Scientist: The target is a bacterial NifB/NifX-related protein, annotated for nitrogenase cofactor biosynthesis. How can an antibody grip a site that mixes charges, exposed backbone and hydrophobic side chains?

The target sequence: MKIAIPLVHGKLSQHFGHCEEFVLLEIGADNKSIAGKSLHQPPAHEPGVLPRWLGELGADVIIAGGMGRRAQDLFTDNGIKVVVGAAAEAPEKLVTDYLQNTLVVGENYCDH

The starting Fv: VH: QVQLVESGPGRVKPSQTLSLTCTVSGDSSNNNFDSLNWIRQPAGKELEWIGRIDNGGKTDYNPSLKSRVTISVDRSKNEFSLTLNSVTAADTAVYFCGRPMNLRYIGYWGQGTLVTVSS VL: AIQMTQSPSTLSASVGDRVTITCRASQDVLIRLAWYQQKPGKAPKLLIYDIDTLYSGVPTRFSGSGSGTEFTLTISSLQPDDFASYYCQQTLKGTTFGRGTKVEIK

Backbone model:
């Protein structure tokens, strides 16, 4: 299982489309630990490009701060579960909290 | 060490309800990746996915069976149930329960149980 | 629903042969393609997932390839234990199995 997180300055980017890079954290066979980490430069920011790209990289989940409903649907269409409203924290903490079912999420920043 | 065992009646009469139980042992349930799938296979025919239930109780069913099928869970017993209403001879098959090794691919299978639909 | 077309339906081969089985999806399934082996009277066994990743304990003579809508399972040198039925599976949207390919002794 792979979990994608948009990053800026090493922490979750609140706007998934305006990040410097994506991290993919690979989850170990025990489904409780991080077994690997890879950094990826995103392609051009066009509708549907990021969801398709992450789907091709094998992302199963994206954890994001803000994401509009259309973008959420595009991720789902590419087989990626969407978690919105996460705080700007280190990706390892976000993934650890997610795996322990203790990740606290706030409002989706893009609900305006 | 994950073991899955299907159980239920070997025979069901036409128009009645088929009911099966899958018991999962040898694994601590995880919260985000624990799901249970039901799959069936008529003799000499292809595998057919029936549906799944996830850790939160959300179900996803094969559209061809959705009107007749219910999958449920009793987490206190680690037991999963399949019911299929209004059965016909076409529902005669070996029924498997299966658990994914991650979110999607079935790495753990039960041995299967034959259900015959006949008068 | 995504349909999976598997070919050939039956394949006759000898020990030592290179065997190729193909699977075609009715629409793009990205990397969400797996292969299973099944012997008579037994449950299926996962061989390969995400197109080309070998499951634990699977011999290296098995390999997977393809992308998008076209996928291939290859057995580089067929062994006696490999006479079985083989199924592809997509899991991008719901779950769909192919109709299977029976590999028989020639």
């Amino acid at each position: 299982m792979k979990i994608a997180i948009p990053l800026v300055h090493g922490k979750l980017s609140q706007h998934f489309g305006h990040c410097e890079e994506f991290v993919l954290l690979e989850i170990g066979a025990d489904n409780k630990s991080i077994a690997g980490k890879s950094l990826h430069q995103p392609p051009a920011h066009e509708p549907g490009v990021l969801p398709r790209w992450l789907g091709e990289l094998g992302a199963d989940v994206i954890i994001a701060g803000g994401m509009g409903r259309r973008a959420q649907d595009l991720f789902t269409d590419n087989g990626i579960k969407v978690v919105v409203g996460a705080a700007a924290e280190a990706p390892e903490k976000l993934v650890t909290d997610y795996l322990q079912n203790t990740l606290v999420v706030g409002e989706n920043y893009c609900d305006h | 060490q994950v073991q899955l065992v299907e159980s239920g009646p070997g025979r069901v009469k036409p128009s009645q309800t088929l009911s099966l139980t899958c018991t999962v042992s040898g694994d601590s349930s995880n919260n985000n990746f624990d799901s249970l799938n039901w799959i069936r296979q008529p003799a000499g025919k292809e595998l057919e996915w029936i549906g799944r239930i996830d850790n939160g109780g959300k179900t996803d069913y094969n559209p061809s069976l959705k009107s007749r099928v219910t999958i449920s869970v009793d987490r206190s017993k680690n037991e999963f149930s399949l019911t299929l209403n209004s059965v016909t001879a076409a529902d005669t098959a070996v029924y498997f329960c299966g658990r994914p090794m991650n979110l999607r691919y079935i790495g753990y299978w039960g041995q299967g149980t034959l259900v015959t639909v006949s008068s | 629903a995504i349909q999976m077309t598997q070919s050939p339906s039956t394949l006759s081969a000898s020990v030592g042969d290179r065997v190729t089985i193909t699977c075609r999806a009715s629409q793009d399934v990205l990397i969400r393609l797996a292969w299973y082996q099944q012997k008579p009277g037994k449950a299926p066994k996962l061989l390969i997932y995400d197109i080309d990743t070998l499951y634990s304990g699977v011999p290296t003579r098995f390999s997977g390839s393809g992308s998008g809508t076209e996928f291939t399972l290859t057995i580089s040198s067929l062994q006696p234990d490999d006479f079985a039925s083989y199924y592809c599976q997509q899991t991008l949207k719901g779950t769909t199995f192919g109709r299977g390919t029976k590999v028989e002794i020639k």

Colleague: Each polar group it buries needs a partner to replace water. All structures and outcomes here are computed, not measured. Numbering is sequential along each chain; antibody residues are marked heavy or light, and unmarked ones are the target's. Each step is compared with the reference, the best design so far.

Scientist: What does heavy F33G/L103A do?

Colleague: It is predicted to be very harmful. Heavy F33 lies against target M1, N31 and L99, and heavy L103 against M1 and D60. The variant has no reliable placement, probably because so much nonpolar surface is removed.

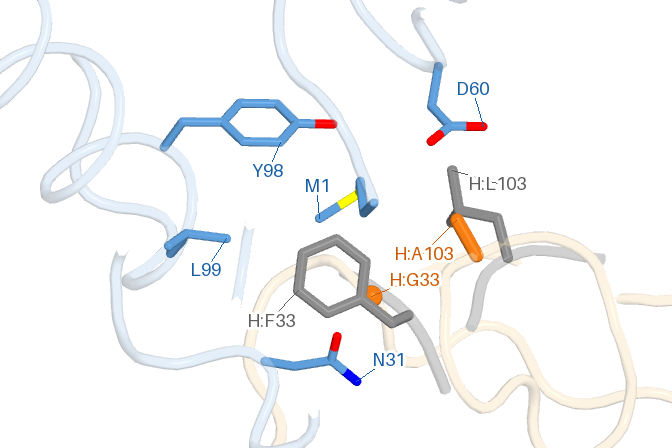
Heavy F33G/L103A near target M1, D60 and L99, with old side chains gray, new ones orange and target residues blue. Dashes in these pictures mark polar contacts in a single prediction; the text follows the consensus of the predictions, so the two can differ.

Scientist: And heavy R104T with light R32N/L92P?

Colleague: A large predicted loss. Both arginines form salt bridges with target D60 and hydrogen bonds to nearby backbone, while light L92 rests on N78. The binding mode becomes uncertain, plausibly because D60 loses its positive partners.

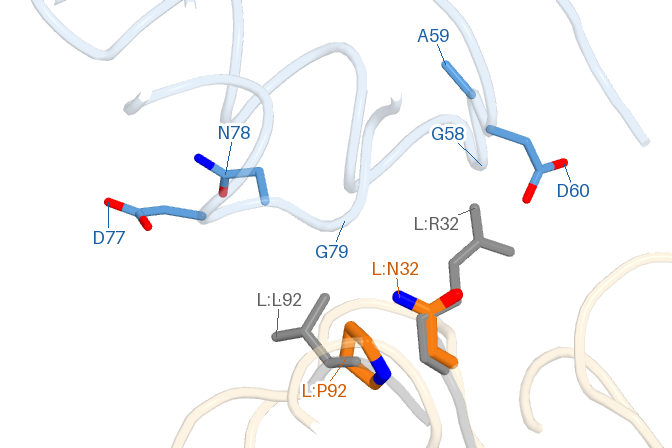
Light R32N/L92P, laid onto the earlier pose, near target G58, D60 and N78.

Scientist: What about heavy N31Y/L103R with light L30F?

Colleague: Much less likely to bind, by the model. Originally, heavy N31 hydrogen-bonds to the target's Q100 backbone, heavy L103 covers M1, and light L30 meets R52, G55 and N78. No dependable complex emerges, so the cause is unclear.

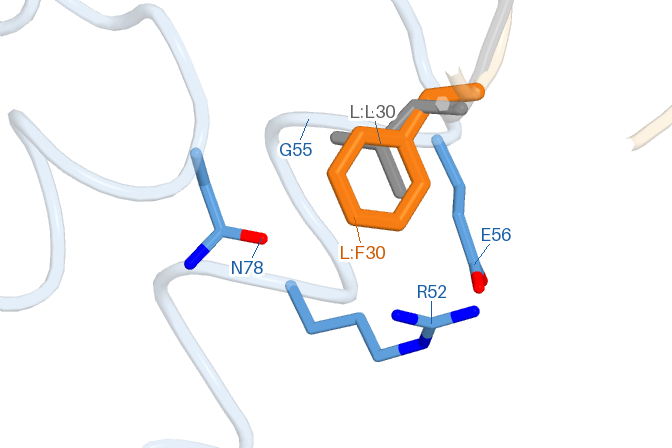
Light L30F beside target R52, G55 and N78.

Scientist: Suppose we take heavy N30F with light R32K/L92F.

Colleague: That is predicted to be very harmful, and the placement is unresolved. Heavy N30 only grazes the target, but light R32 engages D60 and the G58 and A59 backbone. Lysine keeps the charge yet may not reproduce that network; the phenylalanines could also be responsible.

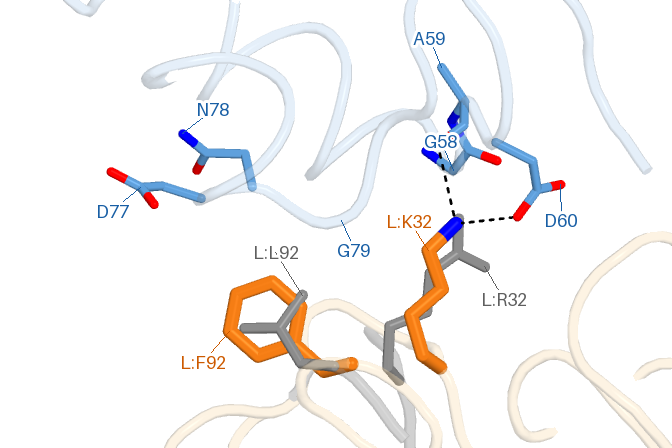
Light R32K/L92F near target A59, D60 and N78.

Scientist: How does heavy S29M/N55H/M101V fare?

Colleague: It is a predicted gain and becomes the reference. None of the new residues touches the target consistently, and heavy M101 only brushed target N31, so contacts don't explain it.

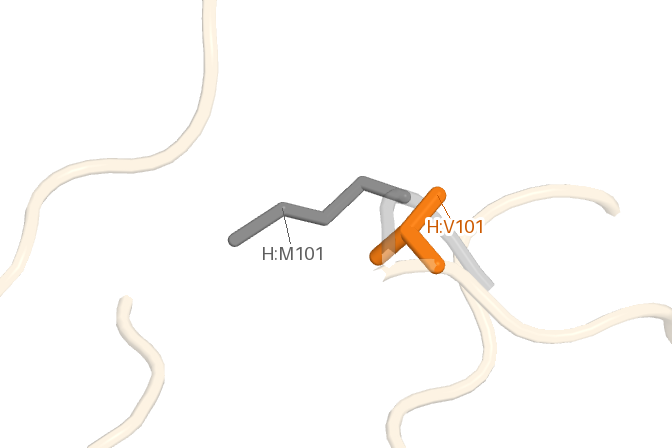
Heavy M101V, with no target residue close enough to draw.

Scientist: Next, heavy F33V with light L30T/I31Q?

Colleague: Less likely to bind, by the model. Heavy V33 keeps target M1 but loses L99, light T30 keeps only G55, and light Q31 leaves G58. Light R32 adds backbone hydrogen bonds, apparently too little to offset the lost packing.

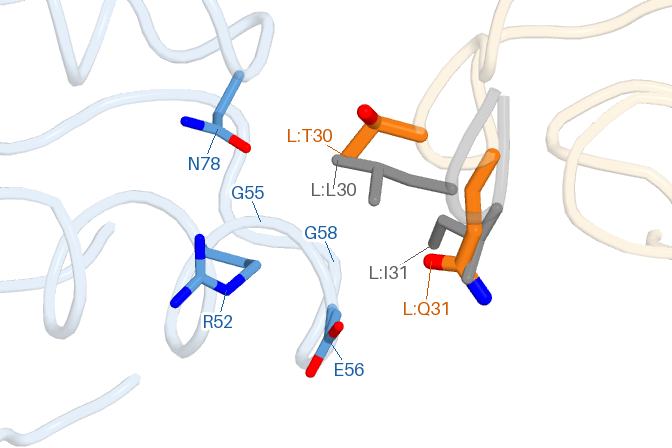
Light L30T/I31Q near target R52, G55, G58 and N78.

Scientist: What happens with heavy N30K/R104Y and light L92N?

Colleague: A large predicted loss, with no trustworthy arrangement. In the reference, heavy N30 hydrogen-bonds to the target's L99 backbone, and heavy R104 engages D60 and the G79 backbone. Tyrosine cannot supply that salt bridge, one likely cause.

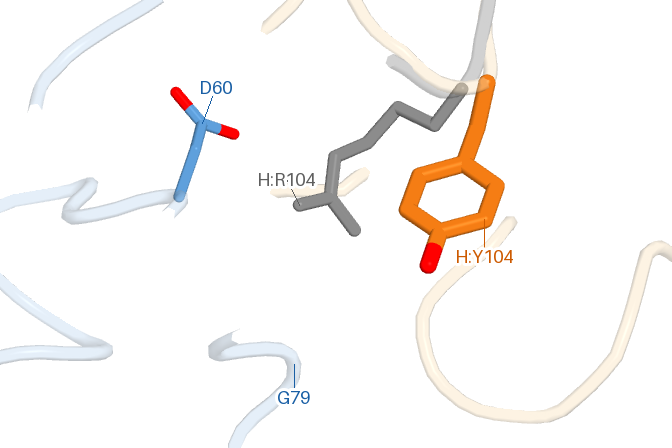
Heavy R104Y, laid onto the earlier pose, near target D60 and G79.

Scientist: And heavy N32R/F33H/L103I?

Colleague: The combination is predicted to be harmful. Heavy R32 still touches target Y98 but lacks the asparagine's hydrogen bonds to Y98 and K81. Heavy H33 trades L99 for N31, while heavy I103 keeps M1 and D60. That points toward the CDR-H1 mutations.

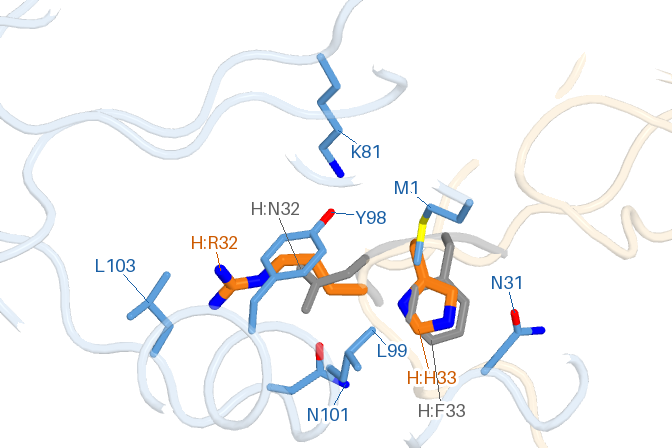
Heavy N32R/F33H near target M1, K81, Y98 and L99.

Scientist: What of heavy N32L/L103M with light R32L?

Colleague: It is far less likely to bind, by the model, which finds no convincing fit. Leucine side chains can neither hydrogen-bond to target Y98, as heavy N32 does, nor pair with D60, as light R32 does. The methionine's effect cannot be separated.

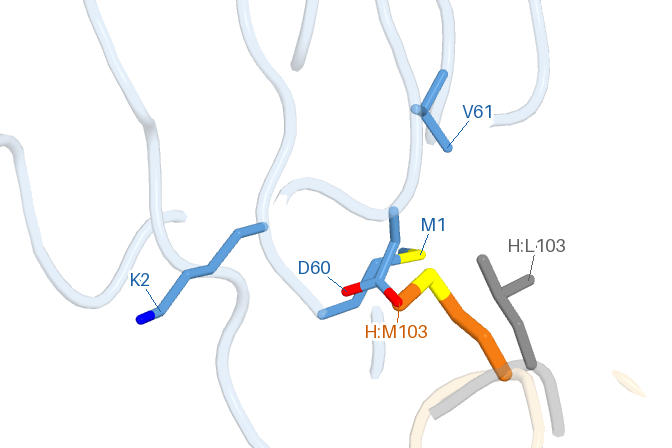
Heavy L103M, laid onto the earlier pose, near target M1 and D60.

Scientist: Consider light L30G/L92F.

Colleague: That step is predicted to be very harmful. Both leucines sit against target N78, and light L30 also spans R52 and G55. The complex becomes ill-defined, perhaps because glycine removes that cover and loosens the loop.

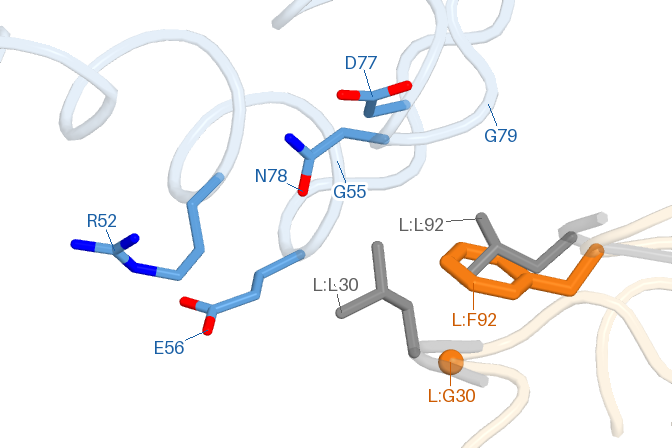
Light L30G/L92F near target R52, G55 and N78.

Scientist: How about heavy F33S with light I31S/L92Q?

Colleague: A predicted loss. Light Q92 gains hydrogen bonds to the target's D77 and N78 backbone, but heavy S33 loses L99 and light S31 hardly reaches G58. Light R32 also gives up its D60 salt bridge, which may outweigh the new bonds.

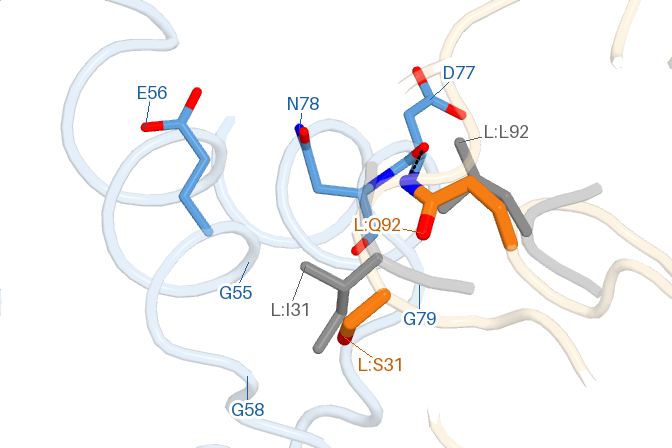
Light I31S/L92Q near target G58, D77 and N78.

Scientist: And heavy L36W with light I31K/L92F?

Colleague: Less likely to bind, by the model. Light F92 spreads over target D77, N78 and G79, so that ring can fit. However, light K31 leaves G58 and only skims E56, and light L30 loses R52. Heavy position 36 has no lasting contact either way.

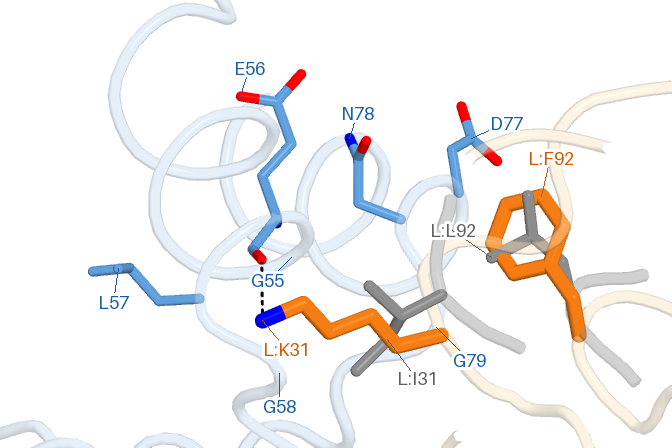
Light I31K/L92F near target E56, G58 and N78.

Scientist: What comes of heavy K58D/L103Y with light K93R?

Colleague: They are predicted to be helpful and are carried forward. Heavy Y103 keeps target M1 and D60. Light R93 lies against D77 and hydrogen-bonds to its backbone, where lysine scarcely reached. That may contribute, though no mutation is isolated. Heavy D58 has no stable contact yet, and light L30 loses R52.

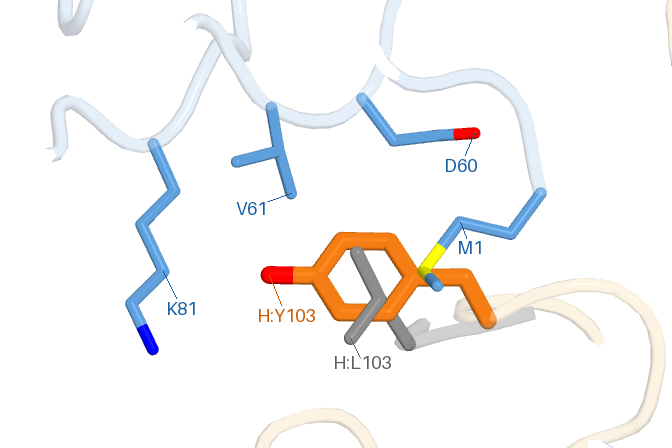
Heavy L103Y beside target M1, D60 and V61.

Scientist: Then heavy N32S/Y103N with light L30F?

Colleague: A predicted loss. Heavy S32 drops the hydrogen bonds to target Y98 and N101, and heavy N103 keeps M1 but not D60. Light F30 adds R52 and E56, and heavy D54 and D58 form salt bridges with K81, evidently without compensating.

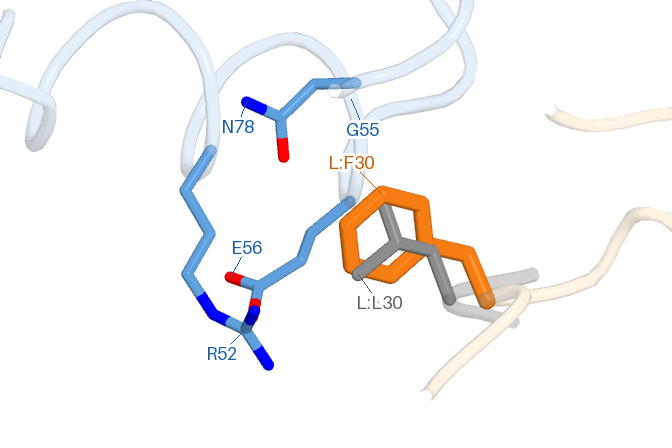
Light L30F near target R52, G55, E56 and N78.

Scientist: What about heavy H55K/R104W with light I31L?

Colleague: Much less likely to bind, by the model, with no settled orientation. Heavy H55 only grazes target N101 and light I31 rests on G58, whereas heavy R104 pairs with D60. Losing that charge is again my main suspect.

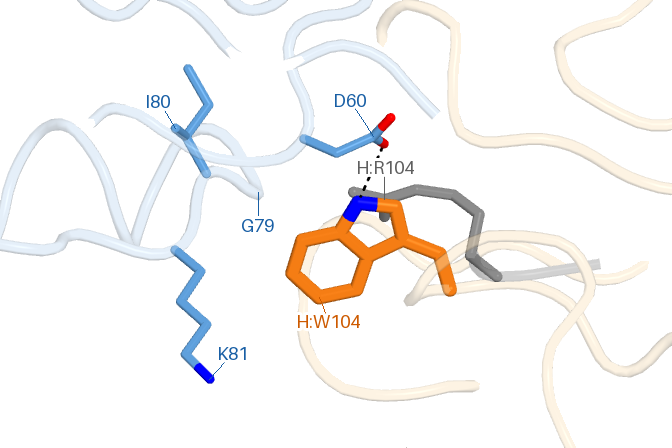
Heavy R104W near target D60, G79 and K81.

Scientist: And heavy G56L with light D52S?

Colleague: This predicted gain becomes the reference. Heavy L56 only brushes target K81, Y98 and N101, and light position 52 remains without regular contact. CDR-H1 rearranges: heavy M29 reaches target D30, heavy N30 engages target N31, and heavy N32 leaves Y98. The benefit may therefore be indirect.

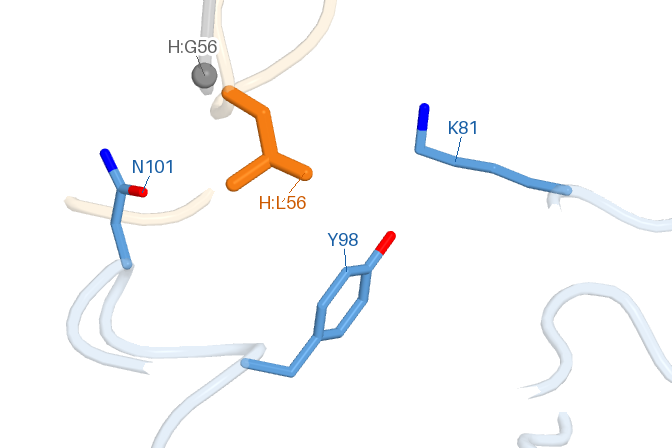
Heavy G56L near target K81, Y98 and N101, with the old binder laid onto the new pose.

Scientist: How does heavy N30W/L56P with light R93K do?

Colleague: It is predicted to be harmful. Heavy W30 loses the hydrogen bonds to the target's N31 and L99 backbone, bonding instead to N101 through its own backbone. Heavy P56 just grazes K81. Light K93 keeps a salt bridge to D77 but loses packing on T76 and D77, so charge alone may not suffice.

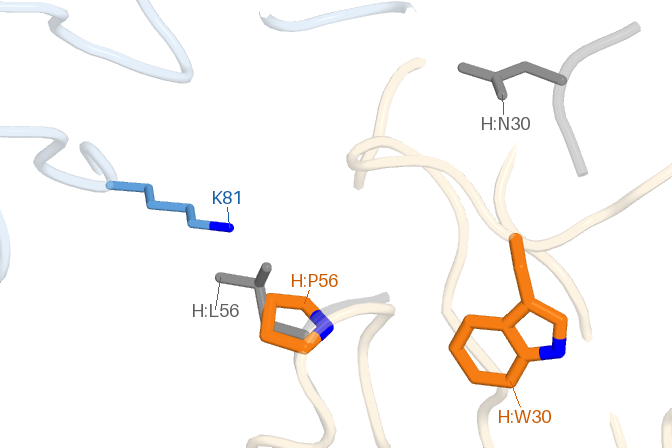
Heavy N30W/L56P near target K81, with the old binder laid onto the new pose.

Scientist: Which design is best overall?

Colleague: The one with heavy S29M/N55H/G56L/K58D/M101V/L103Y and light D52S/K93R. It is a large predicted gain over the start, with a confidently modelled interface.

Its sequence: VH: QVQLVESGPGRVKPSQTLSLTCTVSGDSMNNNFDSLNWIRQPAGKELEWIGRIDHLGDTDYNPSLKSRVTISVDRSKNEFSLTLNSVTAADTAVYFCGRPVNYRYIGYWGQGTLVTVSS VL: AIQMTQSPSTLSASVGDRVTITCRASQDVLIRLAWYQQKPGKAPKLLIYDISTLYSGVPTRFSGSGSGTEFTLTISSLQPDDFASYYCQQTLRGTTFGRGTKVEIK

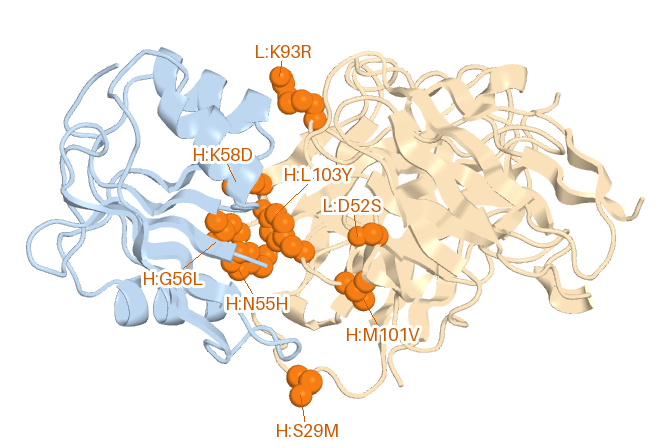
The final complex, with target pale blue, binder pale orange and changed side chains as orange spheres.

Scientist: So what does this target want?

Colleague: The predictions favor arginines at heavy 104 and light 32, pairing with target D60 and bonding to nearby backbone. Every variant replacing either loses a credible placement, though always alongside other mutations.

They also favor aromatic cover for target M1 from heavy F33 and Y103, leucines at light 30 and 92 against N78, and asparagines at heavy 30 and 32 for hydrogen bonding. Heavy H55 meets Y98 and N101. Complementary charges complete the site: light R93 with target D77, light D28 with R52, and heavy D54 and D58 with K81.

Avoid replacing the arginines at D60, shrinking heavy F33 or light L30, or trading established packing for extra polar contacts. Since mutations come in groups, these preferences remain inferences.